# Refining a helical minibinder against cancer/testis antigen 55-like

A tyrosine sits on a strand of cancer/testis antigen 55-like, just beyond a pair of acidic residues. That stretch forms part of the site examined here, on a protein from Euarchontoglires whose sequence may represent a single domain.

Target sequence: MSSVQDGCALECSQGTERSAVVTDTEHRAGRRRDGSSTRMLTEVEPFSHPFDCNGLSGLRTRLLISCVTAVTSDAVYISNDTYFSMDIVSEGFVPYKGDWIQVEYSTQPGTSNIIAHSLKPTNCSHIDEVYISNMHGSQGVIDDAIFFTLDSLKLPPGYVPQLHDLVDVVIVESAQSCYTWRAVSMTPVQMSQ

The binder is a 63-residue miniprotein with two helices.

Starting binder: QSIERQLRQLARAIIRYSPYFIRLAEEAEKNGLSEKTREKLEKLARILIKFMEEFIYLAEQLQ

Here is the predicted structure of the unmutated complex.
């Protein structure tokens, strides 16, 4: 029961896997320190030359895949030095430590400045009629496989999740101890009486 | 007692979900088994079996 996270201390460190890192990491939320780049590499689709060659390299977008290390009211962090404004987080997504995210960004022409355009979870699935298999304090598990925490879970007004409830959930890929998925929303299945 | 509380929670879950299973089974008997209804029955059956197995395990711990 209490071992929901105890036996699997998961570290969401930089760039070990599934990371595609930009050469220069500038965040829309601002720059407390230099937006010093971590490491990385991303492949971007070739762009057309014939019609838009007039300094439109800023229209090329790239994709950064990384893992959330911290969240504040204003920002989503992927390292101590790299963070993104909550303003670019997709609607309905509440980021949480351990989530795998993708950030769409571009580089300003003639500079090394990075402009982040959107942040969303890398993998998202909808699963219906699964049950809450474990609860302890503000945390729990669905179907013995999907982690959730009440403070990052979108719920219908007035619903309080309880052990063995049958629910419909939206899940995102997230490194949570032994679990690789986190529920971001949960709706109780309607059963007459 | 902790085991007794867990048994009550499982009983409540079984009581809550069994009527839903029964209604789907009755629908299948009268109207034929659609793929959608079969999938729901199968899923609910797996859940109920899990609850009943856990109930038996915990009940054995009382005696």
């Amino acid at each position: 029961m209490s071992s929901v996270q105890d036996g699997c201390a998961l570290e969401c460190s930089q760039g070990t896997e599934r990371s595609a890192v930009v050469t220069d990491t500038e965040h829309r939320a601002g720059r407390r320190r230099d937006g010093s780049s971590t490491r990385m590499l991303t492949e971007v689709e070739p762009f057309s030359h014939p019609f838009d060659c007039n300094g439109l390299s800023g229209l090329r977008t790239r994709l950064l895949i990384s893992c959330v290390t911290a969240v504040t009211s204003d920002a989503v962090y992927i390292s101590n030095d790299t963070y993104f404004s909550m303003d670019i987080v997709s609607e309905g997504f509440v980021p949480y430590k351990g989530d795998w995210i993708q950030v769409e960004y571009s580089t300003q022409p003639g500079t090394s400045n990075i402009i982040a355009h959107s942040l969303k979870p890398t993998n998202c699935s909808h699963i219906d009629e699964v049950y809450i298999s474990n609860m302890h304090g503000s945390q729990g598990v669905i179907d013995d496989a999907i982690f959730f925490t009440l403070d990052s879970l979108k719920l219908p007004p007035g619903y309080v999740p309880q052990l063995h409830d049958l629910v419909d959930v939206v899940i995102v890929e997230s490194a949570q101890s032994c679990y690789t998925w986190r529920a971001v929303s949960m709706t109780p299945v309607q059963m007459s009486q | 007692q902790s085991i007794e509380r867990q048994l009550r929670q499982l009983a409540r879950a079984i009581i809550r979900y069994s009527p839903y299973f029964i209604r789907l089974a009755e629908e299948a008997e009268k109207n034929g088994l659609s793929e959608k209804t079969r999938e729901k029955l199968e899923k609910l059956a797996r859940i109920l079996i899990k609850f009943m197995e856990e109930f038996i395990y915990l009940a054995e711990q009382l005696q």

All structures and binding effects described here are computed, and none has been measured. Each round makes one or more substitutions in the parent, the best design so far, and compares the variant with it.

## The two binder helices

Round 1 makes Y57W in helix 2, and the score is essentially unchanged. The starting design has no reliably predicted position on the target, and the larger ring of Trp57 finds no lasting contact. The starting design remains the parent.

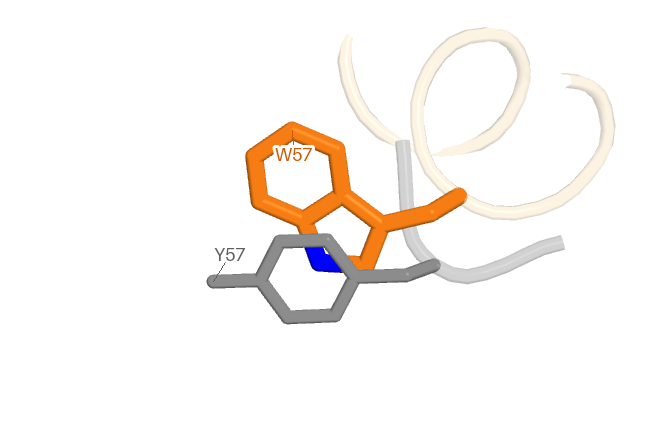
Y57W is shown with no target residue near enough to draw; close-ups color the old side chain gray, the new one orange and target residues blue. Dashes in these pictures mark polar contacts in a single prediction; a bond that most other predictions lack is treated as absent in the text.

Round 2 combines L44F, K50T and F51Y, all in helix 2, and the variant is inferior by the score. It adds aromatic bulk and removes a positive charge, but neither design docks convincingly, so contacts cannot explain the difference. The substitutions are dropped.

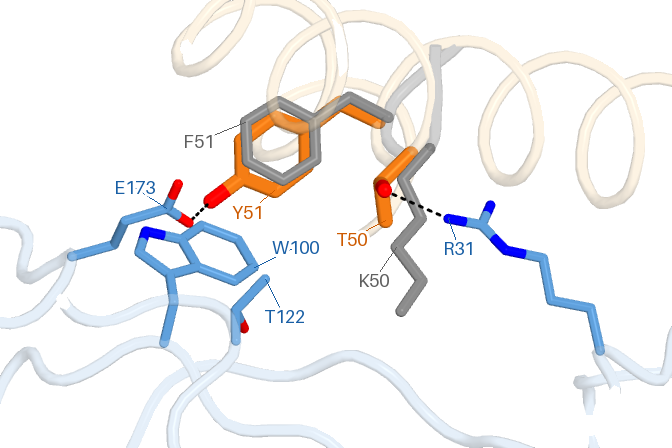
F51Y and K50T appear near target Arg31, Trp100, Thr122 and Glu173, with the old binder laid onto the new pose.

In round 3, Y17I, E27A and F55Y together increase predicted affinity. The model now places the binder with confidence, and Ile17 in helix 1 rests against target Met191, a reasonable match of two nonpolar side chains. Ala27 and Tyr55 make no consistent contact. Ile17 is the visible link to the target, but the other two could act through the binder's fold, so the credit stays with the group. This variant becomes the parent.

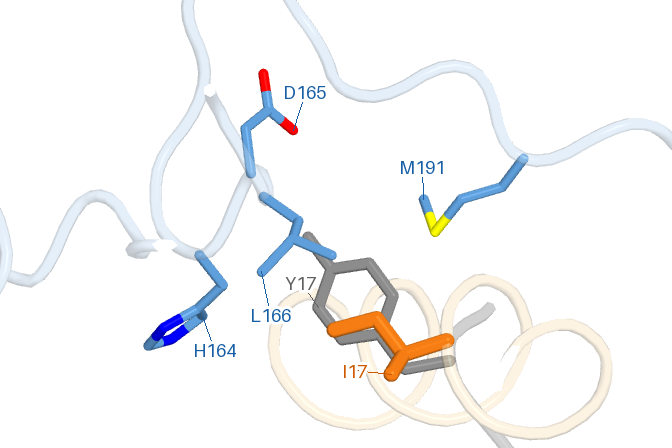
Y17I is shown with target His164, Asp165, Leu166 and Met191.

## Around target Asp165 and Glu129

Round 4 introduces R16E and E54K, and the variant is predicted to bind much more weakly. In the parent, binder Arg16 forms a salt bridge with target Asp165 and lies against Met191, while binder Glu54 has no steady partner. The variant has no dependable binding mode. Placing a glutamate opposite an aspartate plausibly turns attraction into repulsion, although E54K may contribute. The parent is kept.

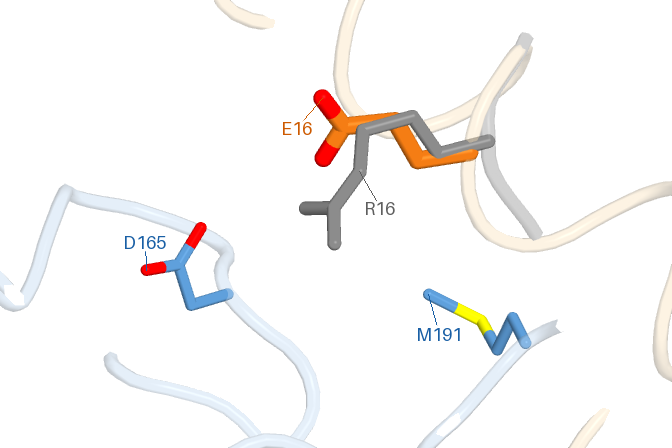
R16E is shown near target Asp165 and Met191, with the variant laid onto the parent's pose.

Round 5 tests R16G alone, and predicted affinity falls sharply. Glycine supplies neither the charge that pairs with Asp165 nor the long chain that reaches Met191, and the docking becomes uncertain. Repulsion is therefore not needed for a large loss at this position. Removing arginine's interactions may be enough, though glycine also tends to destabilize helices. Arg16 stays.

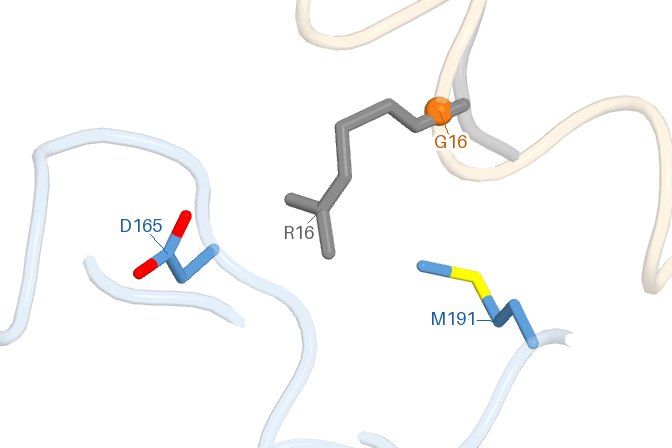
R16G is superimposed on the parent's pose beside target Asp165 and Met191.

Round 6 pairs Q9L with K40N and is inferior by the score. Binder Gln9 only grazes target Leu163 and His164, whereas Lys40 in helix 2 lies along target Glu129 and forms a salt bridge with it. The variant cannot be placed reliably. Asparagine is shorter and neutral, so the lost charge pair is the likelier cause, but the round does not separate the substitutions. Neither is retained.

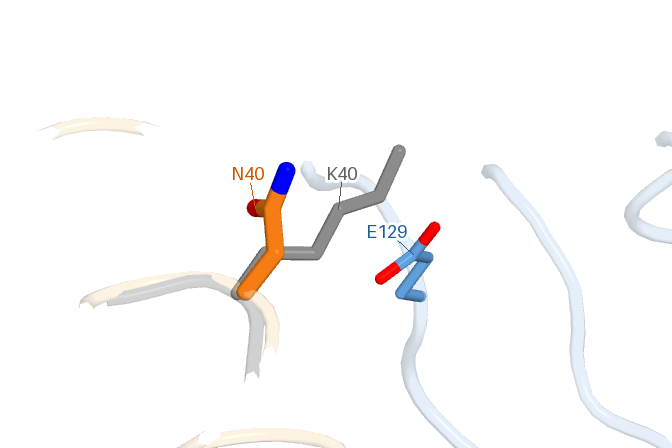
K40N is shown with target Glu129, with the variant laid onto the parent's pose.

With Y20L in round 7, the binder is predicted to bind far more weakly. Tyr20 in helix 1 does two jobs in the parent: it hydrogen-bonds to target Glu129, and it packs against that residue, Leu166, Val189 and Met191. Leucine is nonpolar but lacks both the hydroxyl and the broad ring, and the model loses confidence in the complex. This single substitution suggests that hydrophobicity alone is insufficient here, and Tyr20 is kept.

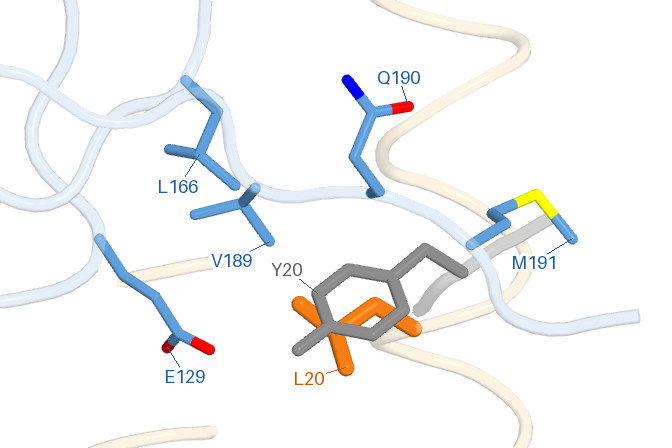
Y20L is shown among target Glu129, Leu166, Val189, Gln190 and Met191.

Round 8 brings together R16F, K43Q and E54Q, and predicted affinity decreases greatly. Phenylalanine could in principle cover target Met191, but it cannot replace the salt bridge from Arg16 to Asp165. Binder Lys43, which hydrogen-bonds to the backbone of target Asp128, also loses its charge, while Glu54 has no stable contact to give up. No clear pose emerges. The result fits a need for arginine at position 16 without isolating it, and the parent stands.

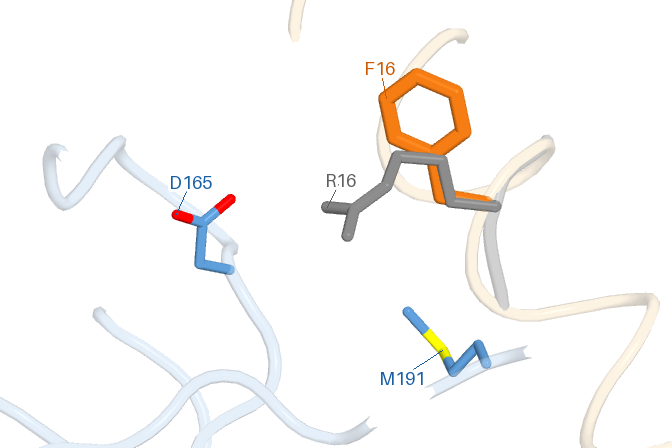
R16F is overlaid on the parent's pose near target Asp165 and Met191.

In round 9, Y20L returns alongside F51S, and the variant is far inferior by the score. Besides giving up the Tyr20 interactions, it replaces the binder's Phe51 ring, which lies against target Tyr131 and His164, with a small polar group. The binding mode is again unresolved. Because Y20L alone already causes a large predicted loss, this round says little about Phe51. Both substitutions are discarded.

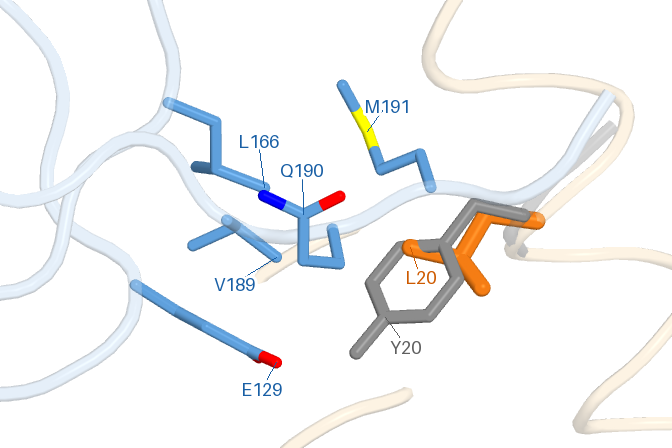
Y20L is laid onto the parent's pose with target Glu129, Leu166, Val189, Gln190 and Met191.

Round 10 makes R12Y, R16V and I17V in helix 1, and predicted binding becomes much weaker. In the parent, Arg12 hydrogen-bonds to target Gln162 and joins Arg16 in pairing with Asp165, while Ile17 touches Met191. The variant removes both charges, shortens the side chain at position 17 and has no trustworthy pose. Asp165 losing its partners is a plausible explanation, but the individual effects are unknown. The parent is unchanged.

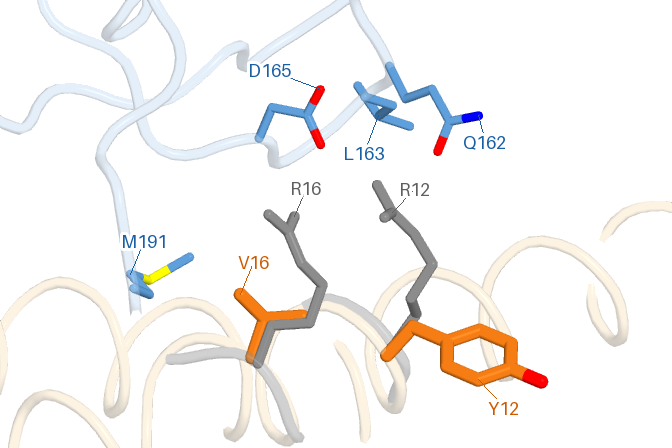
R12Y and R16V are shown on the parent's pose with target Gln162, Leu163, Asp165 and Met191.

Round 11 makes R12N alone, and the variant is predicted to bind more tightly. Asn12 keeps no steady contact, so the hydrogen bond to Gln162 and the salt bridge from this position to Asp165 disappear. Binder Arg16 also stops packing against Met191. These losses do not explain the gain, but they show that a modelled salt bridge can be dispensable: the two arginines facing Asp165 are not equally valuable. R12N is carried forward in the new parent.

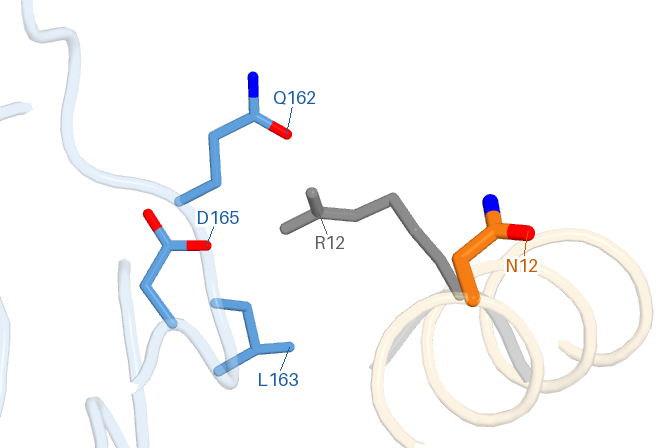
R12N is shown with target Gln162, Leu163 and Asp165.

## Along the strand from target Asp128 to Tyr131

Round 12 combines K40D, K43E and L44M, and predicted affinity drops steeply. The parent's Lys40 pairs with target Glu129, Lys43 bonds to the Asp128 backbone, and Leu44 sits against Leu166. The variant has no credible docking. Two new carboxylates facing an acidic stretch probably repel it, although the methionine's effect cannot be separated from theirs. None is adopted.

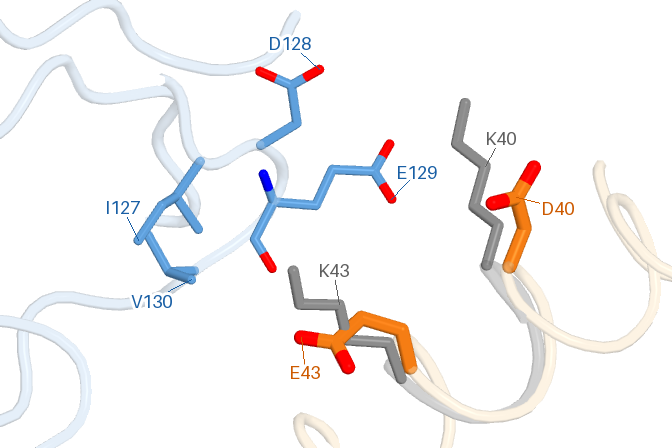
K43E and K40D are laid onto the parent's pose beside target Ile127, Asp128, Glu129 and Val130.

E54H, in round 13, leaves predicted affinity about where it is. Binder Glu54 merely brushes target His164, and His54 has no regular partner. Elsewhere, binder Lys50 loses a salt bridge to target Asp144 without an evident penalty. Both contacts appear peripheral, and the parent keeps Glu54.

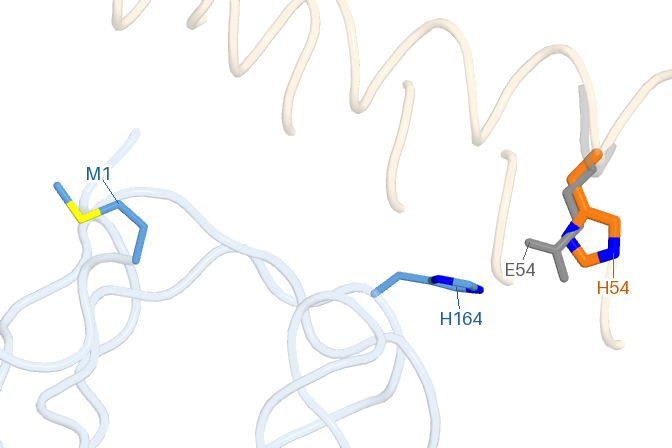
E54H is shown with target Met1 and His164.

Round 14 introduces P19Q and L44V, and the variant is far superior by the score. Leu44 touches target Leu166, and the smaller Val44 touches both Leu166 and Glu129. Neither proline nor glutamine at position 19 makes a steady contact, but glutamine restores a backbone NH that could help helix 1 keep a regular shape.

The surrounding contacts shift as well. Binder Ile17 moves from Met191 to Leu166, and Lys40 gains a salt bridge with Asp128. Binder Tyr20 loses its contact with Met191, and Arg23 loses a hydrogen bond to that residue's backbone. The helices may be settling more closely around Leu166 and the acidic strand, though neither substitution can be credited alone. Both enter the new parent.

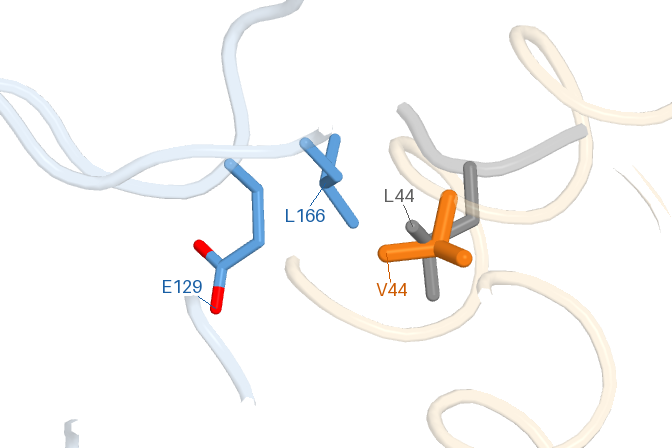
L44V is shown with target Glu129 and Leu166.

Round 15 makes R23Y and K43M, and the variant is predicted to bind much more weakly. Binder Arg23 has only marginal contact with target Val189 and Gln190, whereas Lys43 bonds to the Asp128 backbone and lies along Glu129. The variant's placement is uncertain. Methionine approximates lysine's shape but has neither its charge nor its hydrogen-bond donor. That may account for the loss, although R23Y could share in it. The parent is retained.

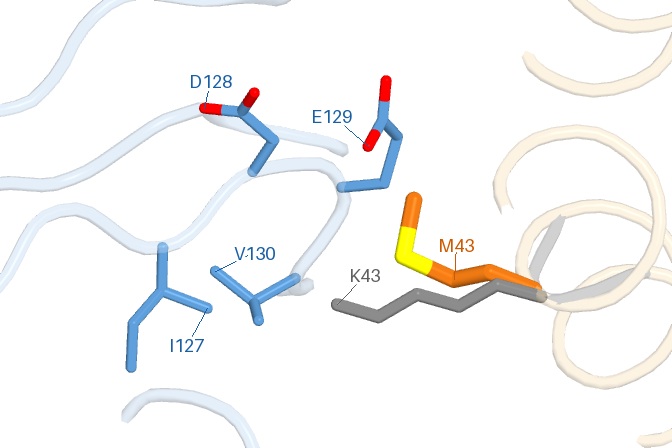
K43M is superimposed on the parent's pose near target Ile127, Asp128, Glu129 and Val130.

In round 16, I47M alone greatly decreases predicted affinity. Binder Ile47 packs against target Tyr131, and Met47 extends to Val130 and Leu166 as well. New hydrogen bonds run from the binder's Arg16 to target Gln190 and from Lys43 to target Glu129, each involving backbone atoms, while Val44 loses contact with Leu166. The longer, more flexible methionine may intrude where Val44 fits, but the contacts do not settle the cause. A wider set of contacts need not mean a better fit, and Ile47 stays.

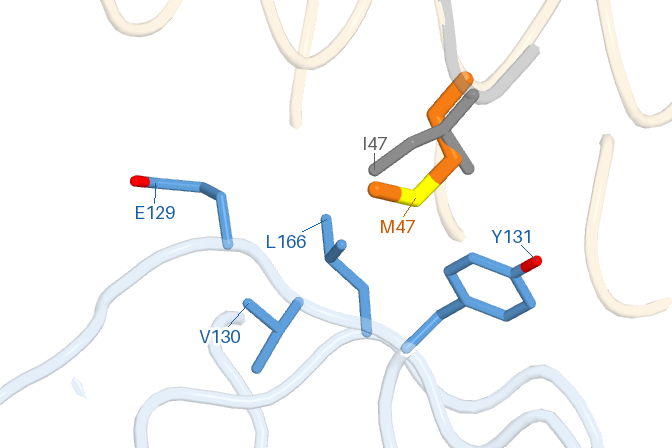
I47M is shown with target Glu129, Val130, Tyr131 and Leu166.

Round 17 combines R23E, F51M and E54D, and is inferior by the score. Met51 reaches the same target residues as Phe51, Tyr131 and His164, but offers no flat ring to these aromatic neighbors. Glu23 and Asp54 give up the faint contacts of their predecessors. Binder Lys40 also loses its salt bridge with Asp128, Val44 leaves Leu166, and Lys50 leaves Tyr131. The interface appears to loosen, though no single substitution can be blamed, and the parent is kept.

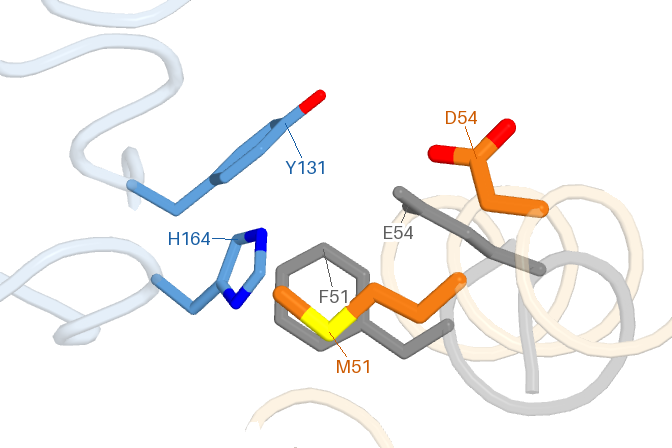
F51M and E54D are shown with target Tyr131 and His164.

## The interface as a whole

The best design is the variant from round 14, which carries R12N, Y17I, P19Q, E27A, L44V and F55Y. It is far superior to the start by the score, and its interface is predicted with confidence.

Final binder: QSIERQLRQLANAIIRISQYFIRLAEAAEKNGLSEKTREKLEKVARILIKFMEEYIYLAEQLQ

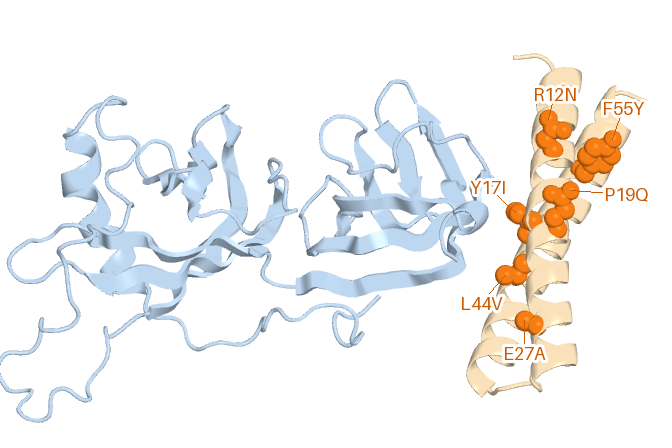
The final complex shows the target in pale blue and the binder in pale orange, with side chains that differ from the start as orange spheres.

The predictions favor a binder that brings positive charges to the target's acidic residues and closely fitting nonpolar groups to the surface beside them. Helix 1 supplies arginine at position 16 for Asp165, and tyrosine at position 20 to hydrogen-bond with Glu129 while covering Leu166 and Val189. Helix 2 supplies isoleucine at position 47 for Tyr131. These three choices have the clearest support, since a single substitution at each causes a large predicted loss.

Evidence from combined substitutions also favors lysines at positions 40 and 43 facing Asp128 and Glu129, compact branched side chains at 17 and 44 against Leu166, and phenylalanine at 51 against Tyr131 and His164. In the model, binder Leu10 and Ala13 add packing on His164, and Lys50 lies against Tyr131. Away from direct contact, asparagine is preferred to arginine at position 12, and glutamine in place of proline at 19 accompanies the large gain in round 14.

The predictions argue against acidic or neutral replacements for the binder's Arg16, Lys40 and Lys43, against leucine at position 20, and against methionine at 47. They also give no reason to add contacts for their own sake, since a variant here can shed a salt bridge and score better, or touch more of the target and score much worse.